The target is a bacterial GIY-YIG nuclease family protein: MVVNFGGYRFSEPVKLVKWKPPPSSGVYALLVADSLGASYQVIYFGEAENLAGLSVDEHHPAYPCWLLLAGCKDNLYISAYLTYNWTRARRKALAKKLAARYRPFCNYETR

The starting antibody Fv, with its heavy and light chains each numbered sequentially: VH: QVQLVQSGAEVKKPGASVKVSCKASGYTLTDGSIHWVRQAPGQGLEWMGYIYPGIDYIKYNEKFRGKATMTSDTSASTAYMELSSLRSDDTAVYYCARLFSLASGLDYWGQGTTVTVSS VL: DIVMTQSPSTLSASVGDRVTITCKASQDVRSYLAWYQQKPGKAPKLLISDASKLQSGVPSRFSGSGSGTEFTLTISSLQPDDFATYFCQQLNHESSTFGQGTKLEIK

Co-folded model of the target and the binder:
Amino acid sequence: MVVNFGGYRFSEPVKLVKWKPPPSSGVYALLVADSLGASYQVIYFGEAENLAGLSVDEHHPAYPCWLLLAGCKDNLYISAYLTYNWTRARRKALAKKLAARYRPFCNYETR
Amino acid sequence: QVQLVQSGAEVKKPGASVKVSCKASGYTLTDGSIHWVRQAPGQGLEWMGYIYPGIDYIKYNEKFRGKATMTSDTSASTAYMELSSLRSDDTAVYYCARLFSLASGLDYWGQGTTVTVSS
Amino acid sequence: DIVMTQSPSTLSASVGDRVTITCKASQDVRSYLAWYQQKPGKAPKLLISDASKLQSGVPSRFSGSGSGTEFTLTISSLQPDDFATYFCQQLNHESSTFGQGTKLEIK
Repeated sequence: MVVNFGGYRFSEPVKLVKWKPPPSSGVYALLVADSLGASYQVIYFGEAENLAGLSVDEHHPAYPCWLLLAGCKDNLYISAYLTYNWTRARRKALAKKLAARYRPFCNYETR
Repeated sequence: QVQLVQSGAEVKKPGASVKVSCKASGYTLTDGSIHWVRQAPGQGLEWMGYIYPGIDYIKYNEKFRGKATMTSDTSASTAYMELSSLRSDDTAVYYCARLFSLASGLDYWGQGTTVTVSS
Repeated sequence: DIVMTQSPSTLSASVGDRVTITCKASQDVRSYLAWYQQKPGKAPKLLISDASKLQSGVPSRFSGSGSGTEFTLTISSLQPDDFATYFCQQLNHESSTFGQGTKLEIK
């Protein structure tokens, strides 16, 4: 089932360890399932020119924050909104707008 | 059943070092972080920092940077904290505790290791 | 750094009393606040996580509430086993701070 962030339909969340990213630009969301398992808490919004080239492991600067919230990598989920043919500026503006609206913990981490 | 077992009490002279161990059982050490907390005699709890075993990510409370060194050995399911250049005001009980996630709190604690630094 | 301030520092009460301990954060800590009980010579014991989530095995007379900067721990009917020191803790920004503690003493 897709998730809606700010009126944008993001893909059905999948476990990060099982994610097969498409070779497309996009805005992505890192998620943790809530305690009831009925919904997701967004913990980070990012953007990438090519989601297939995105590091979503220890090479990502926010990865330690993601682990702090999830407990382990097997509890992380990811969802994406594909921005085929968007400019980087437009894609980056969407990511910033969603981060400002939802205030994910890991977008507001101070180093 | 999750359990953290710490090494025994230590009596040290000023200037020495001590290495406290924290052996985990009943869960995979790489699931979550190990936090170190000290309690000086008659005082409250003081957070010293944490290690994420397996990726060696470490965050120190700045007060203890240079004093404490946190390491882990995932094959032995054990976290370590070494205190260097000990002074009398390092006398305290030192606890390890597990944090599975920010929402879980420190749910399992070691029994504590008393370090006494005598002048 | 986030400062956690507990009140009161010492509380005298009788068995059966309703007691409330308050913890204030210098900055918004969302719901990432825990409460611990500590008895002399023992490690702290987790009571409440995520501001209000009761830990398994903790009696239901304990409850936690609050979010953001102000939090409370309530014991609805104090029992003899509850005389101890209580600490709040925030976990935020890859750091943590304990409150100074509240000693709950028998009257």

All structures and outcomes here are computed predictions, with none measured in the laboratory.

## Variant 1: light N92I

The light-chain edit N92I ranks far worse than the starting design, which remains the template, meaning the best design so far. Light Asn92, in CDR-L3, rests against target Phe105, but with isoleucine the complex cannot be modelled reliably. A hydrophobic residue might seem a natural partner for phenylalanine, yet this position may need asparagine's polarity or lack room for a branch near the backbone.

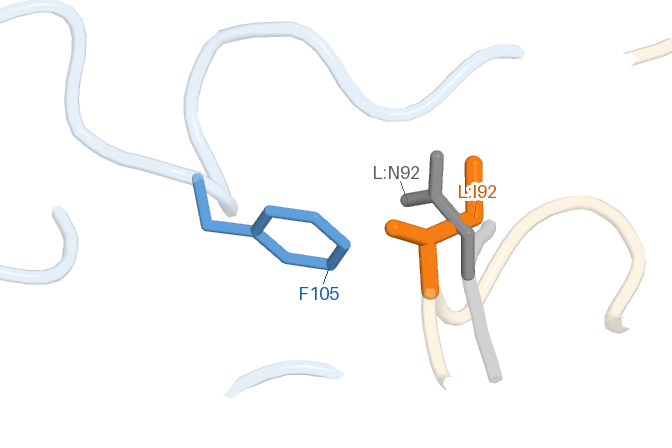
Light N92I beside target Phe105, with the old side chain in gray, the new one in orange and the target in blue. Throughout, dashed lines are the polar contacts of just the one model drawn; the text counts only contacts that most of the models share.

## Variant 2: heavy Y57F and F100Y

Together, heavy Y57F and F100Y rank far worse. In the template, heavy Tyr57 in CDR-H2 lies against target Pro64, and heavy Phe100 in CDR-H3 covers target Gly71. Removing a hydroxyl from one ring and adding one to the other leaves no dependable binding geometry. Either edit, or both, could be responsible.

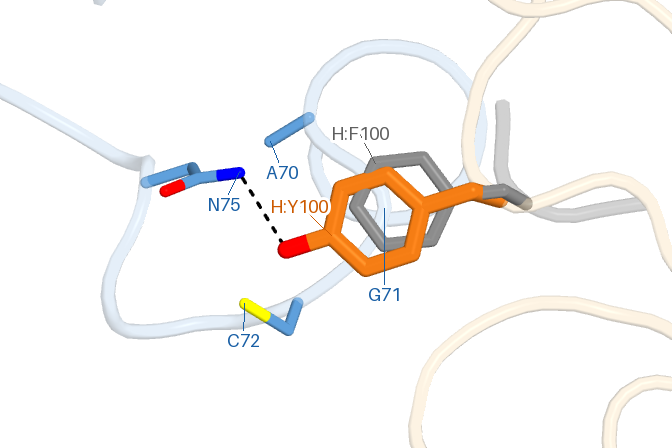
Heavy F100Y with target Ala70, Gly71, Cys72 and Asn75.

## Variant 3: heavy S101L

With heavy S101L, the design ranks far worse than the template. Heavy Ser101, in CDR-H3, only grazes the target from Leu68 to Gly71, and the leucine variant has no convincing placement. Light contact need not mean spare room: a larger side chain may crowd the end of this target helix.

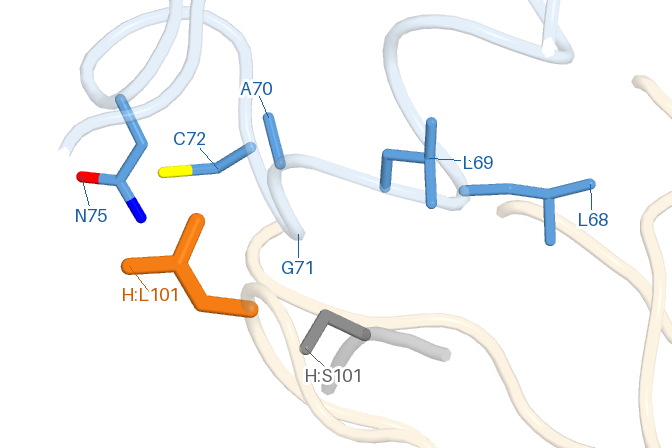
Heavy S101L laid onto the template's pose, near target Leu68 to Cys72 and Asn75.

## Variant 4: heavy S101I

Heavy S101I also ranks far worse. Serine's glancing contact with the helix end again gives way to an uncertain pose. Since two differently branched hydrophobic residues fare alike, the position probably needs something small or polar. Heavy Ser101 stays.

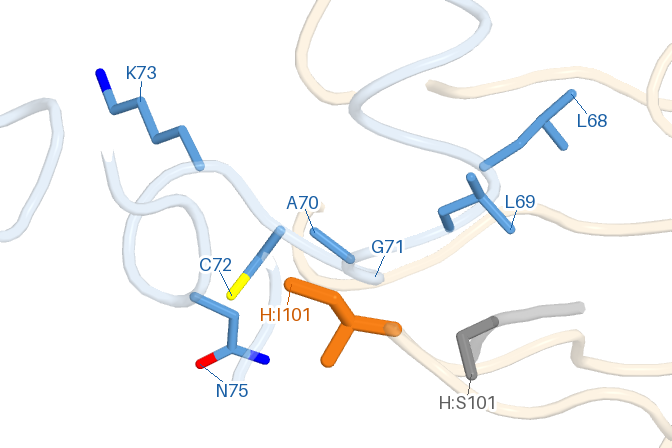
Heavy S101I laid onto the template's pose, near target Leu68 to Lys73 and Asn75.

## Variant 5: light H93Y and E94N

The CDR-L3 pair light H93Y and E94N ranks far better. Light His93 only brushes target Phe105, Glu109 and Thr110, whereas Tyr93 nestles against target Pro64, Cys65, Leu68, Phe105 and Thr110, bridging two segments that are distant in sequence. Light Glu94 makes little contact with target Glu109, while Asn94 hydrogen-bonds to its backbone. Heavy Ile55 also gains contact with target Pro64.

The larger ring plausibly fills a mostly nonpolar patch, and the neutral amide may relieve repulsion between glutamates, but their contributions cannot be separated. Both edits enter the template.

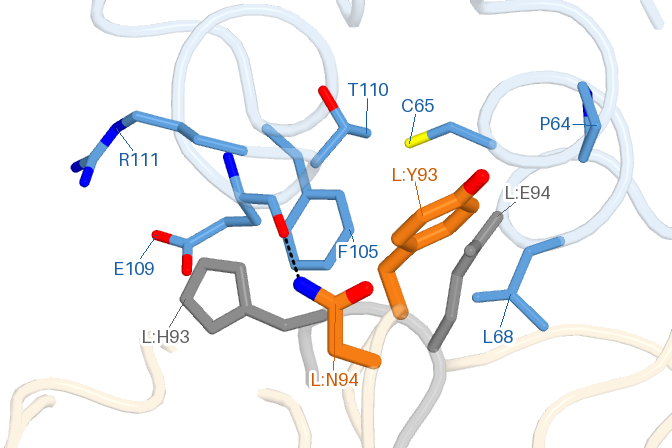
Light H93Y and E94N with target Pro64, Cys65, Leu68, Phe105 and Glu109 to Arg111.

## Variant 6: heavy G54D

Heavy G54D ranks better and is carried forward. Heavy Gly54, in CDR-H2, has no consistent contact with the target, and aspartate only just reaches target Leu67. So faint a contact does not explain the gain, although replacing a flexible glycine might steady the loop.

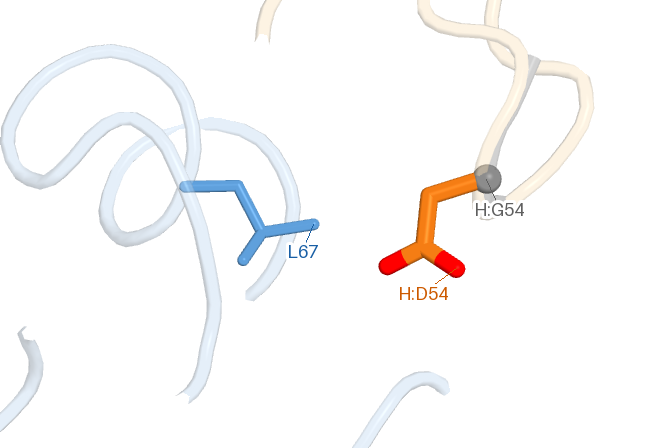
Heavy G54D beside target Leu67.

## Variant 7: heavy Y52L

The variant carrying heavy Y52L ranks better and becomes the template. Heavy Tyr52, in CDR-H2, leans on target Leu67 and hydrogen-bonds to the backbone of target Leu67 and Gly71. Leucine gives up those bonds and fits against target Pro64 and Leu67.

Elsewhere, heavy Tyr50 settles against target Leu68, heavy Asp54 closes on target Leu67, and light Asn92 forms a hydrogen bond with target Glu109, while light Tyr32 loses its packing with target Leu69. The smaller residue seems to allow a better overall fit, which can outweigh lost hydrogen bonds.

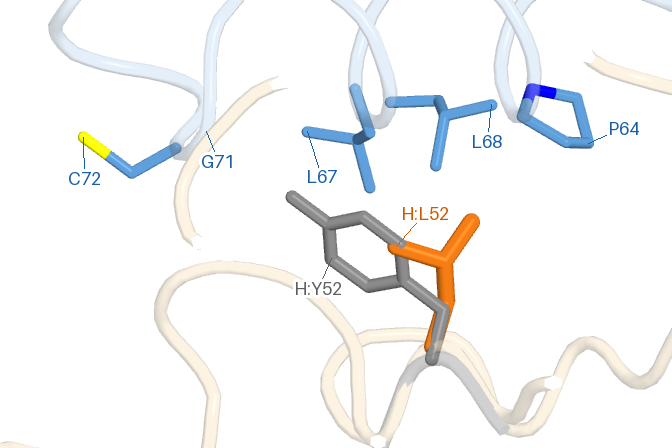
Heavy Y52L with target Pro64, Leu67, Leu68, Gly71 and Cys72.

## Variant 8: light Y93P

Light Y93P ranks worse than this template. Proline retains tyrosine's contacts with target Cys65, Leu68 and Phe105, but exchanges target Pro64 and Thr110 for Glu109. Light Tyr32 regains target Leu69, yet heavy Asp54 and Ile55 lose their respective contacts with target Leu67 and Pro64, and a salt bridge between light Arg30 and target Glu109 disappears. Proline's short reach and constrained backbone may shift the whole interface.

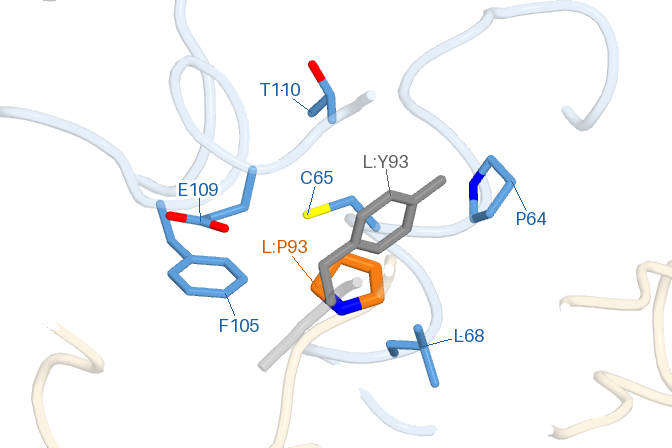
Light Y93P with target Pro64, Cys65, Leu68, Phe105, Glu109 and Thr110.

## Variant 9: heavy Y50I

After heavy Y50I, the design ranks worse. Heavy Tyr50, in CDR-H2, presses against target Leu68, which isoleucine scarcely reaches. Packing is also lost between heavy Leu52 and target Pro64, heavy Asp54 and target Leu67, and light Asn92 and target Phe105, although light Tyr32 recovers target Leu69. The ring at heavy position 50 appears to support contacts beyond its own, and it stays.

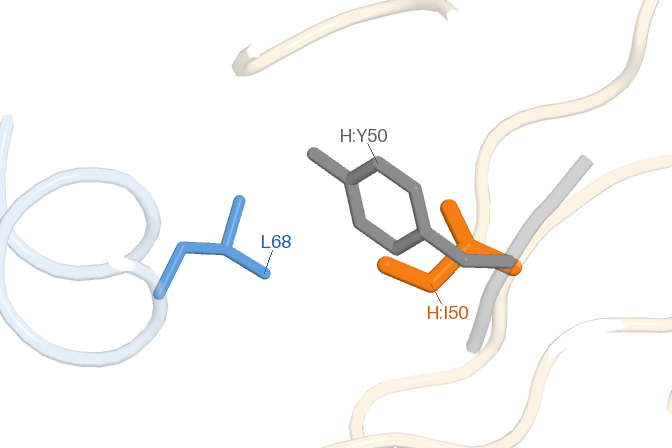
Heavy Y50I beside target Leu68.

## Variant 10: heavy D54E

Heavy D54E ranks about the same, so the template keeps Asp54. Both acidic residues lie against target Leu67, and the longer glutamate adds a salt bridge to target Lys73. The cost of shedding water and ordering flexible side chains may cancel what that bridge offers.

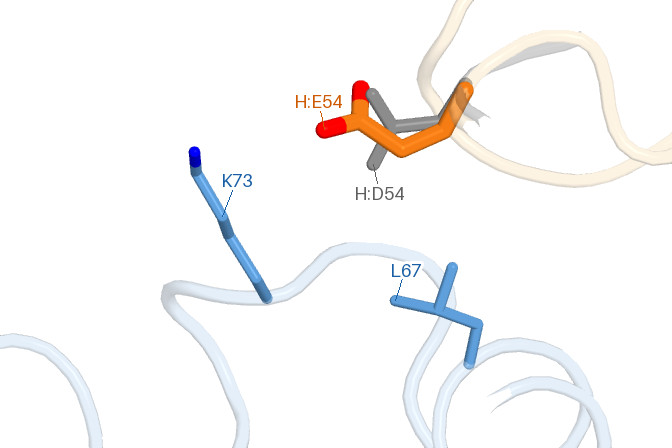
Heavy D54E with target Leu67 and Lys73.

## Variant 11: heavy L52I and light Y93H

Combining heavy L52I with light Y93H gives a variant that ranks worse. Heavy Ile52 keeps target Pro64 but trades target Leu67 for Leu68. Light His93 holds most of tyrosine's contacts, missing only target Phe105. Light Asn92 also loses its packing with that phenylalanine, as does heavy Asp54 with target Leu67. Poorer coverage of these two target residues is a plausible cause, though neither edit can be blamed alone.

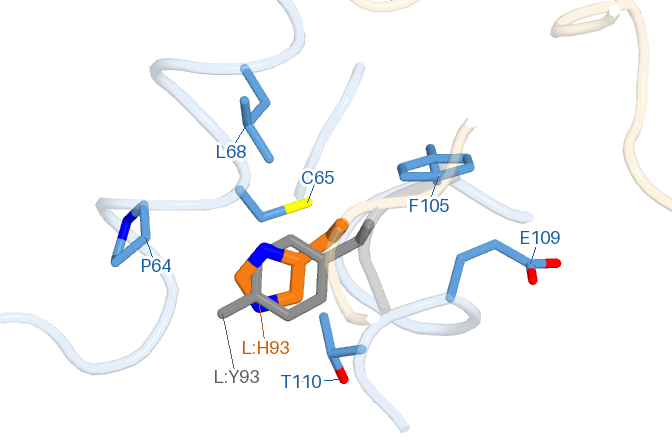
Light Y93H with target Pro64, Cys65, Leu68, Phe105, Glu109 and Thr110.

## Variant 12: light Y93G

Removing the side chain through light Y93G ranks worse. Where tyrosine spans the patch from target Pro64 to Thr110, glycine merely skims target Leu68, Phe105, Glu109 and Thr110. Light Asn94 picks up contact with target Thr110, but light Asn92 loses its hydrogen bond to target Glu109. The neighbors apparently cannot make up for the missing ring.

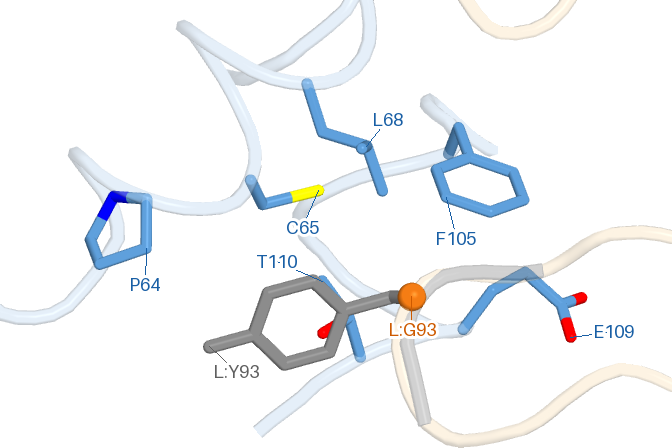
Light Y93G with target Pro64, Cys65, Leu68, Phe105, Glu109 and Thr110.

## Variant 13: light Y93K

Light Y93K likewise ranks worse, leaving Tyr93 in the template. Lysine lies along target Cys65 and Glu109 but gives up target Pro64, Leu68, Phe105 and Thr110. Light Asn94 also loses its bond to the backbone of target Glu109. A positive charge near a glutamate looks attractive, but a slender, flexible chain seems a poor substitute for a broad aromatic surface.

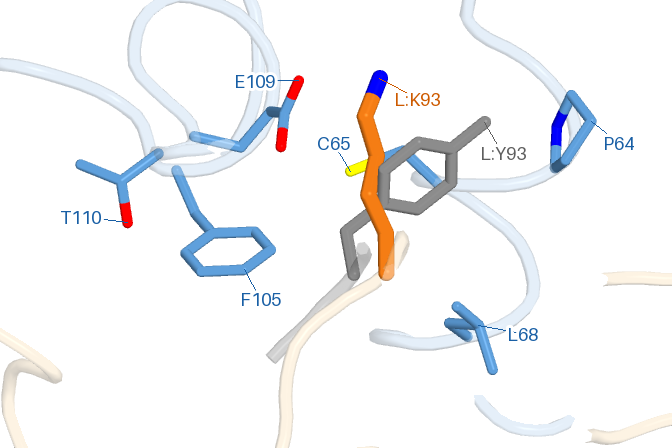
Light Y93K with target Pro64, Cys65, Leu68, Phe105, Glu109 and Thr110.

## Variant 14: heavy D31F

The ranking is essentially unchanged by heavy D31F, and the edit is not kept. Heavy Asp31, in CDR-H1, makes only marginal contact with target Gly71 and Cys72, while phenylalanine sits against target Cys72. Extra nonpolar contact here appears to add little.

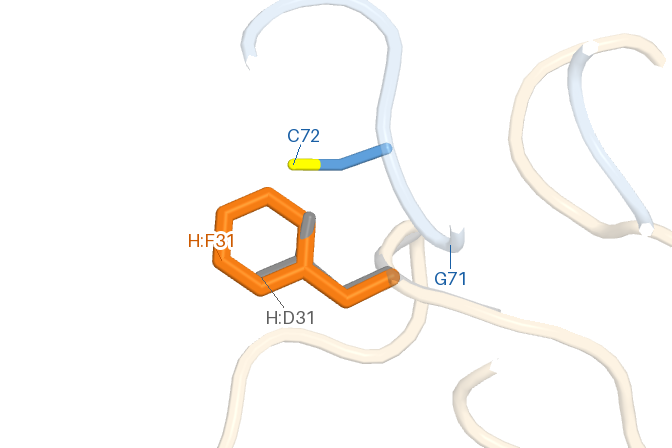
Heavy D31F with target Gly71 and Cys72.

## Variant 15: heavy G32L

Heavy G32L ranks far worse than the template. The backbone of heavy Gly32, in CDR-H1, hydrogen-bonds to that of target Gly71, and leucine replaces this bond with simple packing. Heavy Asp54 also loses its hold on target Leu67, and light Tyr93 on target Phe105. Glycine probably permits a close approach of the backbones that a bulky side chain blocks.

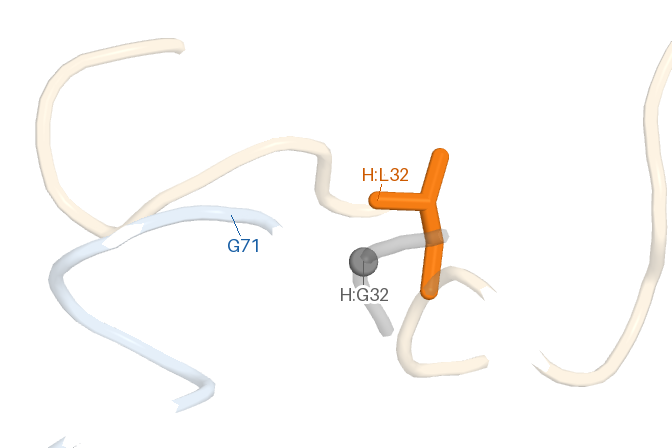
Heavy G32L beside target Gly71.

## The resulting design

The best design is variant 7, which carries light H93Y and E94N with heavy G54D and Y52L. It ranks far better than the start, and its interface is predicted with confidence.

Its sequence: VH: QVQLVQSGAEVKKPGASVKVSCKASGYTLTDGSIHWVRQAPGQGLEWMGYILPDIDYIKYNEKFRGKATMTSDTSASTAYMELSSLRSDDTAVYYCARLFSLASGLDYWGQGTTVTVSS VL: DIVMTQSPSTLSASVGDRVTITCKASQDVRSYLAWYQQKPGKAPKLLISDASKLQSGVPSRFSGSGSGTEFTLTISSLQPDDFATYFCQQLNYNSSTFGQGTKLEIK

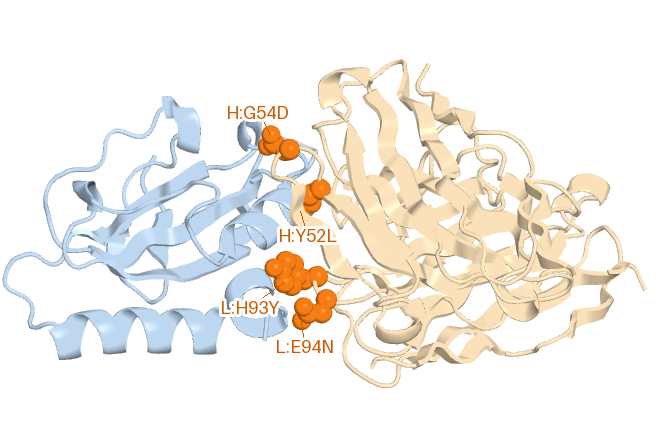
The final complex, with the target in pale blue, the binder in pale orange and the side chains that differ from the start as orange spheres.

## What this target wants

The predictions favor broad nonpolar coverage of target Pro64, Leu67, Leu68 and Phe105. Tyrosine suits light position 93, where it bridges two target helices, and heavy position 50, where it reaches target Leu68. Heavy position 52 does better with leucine than tyrosine. Heavy Ile55, Tyr57, Phe100 and Leu102 extend the packing, and heavy position 54 accepts either acidic residue.

Polar contacts frame this modelled core. Heavy Gly32 and Leu102 bond backbone to backbone with target Gly71 and Leu68, respectively. Light Arg30, Asn92 and Asn94 offer a positive charge and neutral amides to target Glu109, while light Tyr32 hydrogen-bonds to target Gln41.

The predictions disfavor bulky aliphatic residues in place of heavy Gly32, heavy Ser101 or light Asn92, loss of the tyrosines at light 93 and heavy 50, and the paired ring exchange at heavy 57 and 100. They favor edits that improve the fit of the whole interface over those that merely add an isolated contact.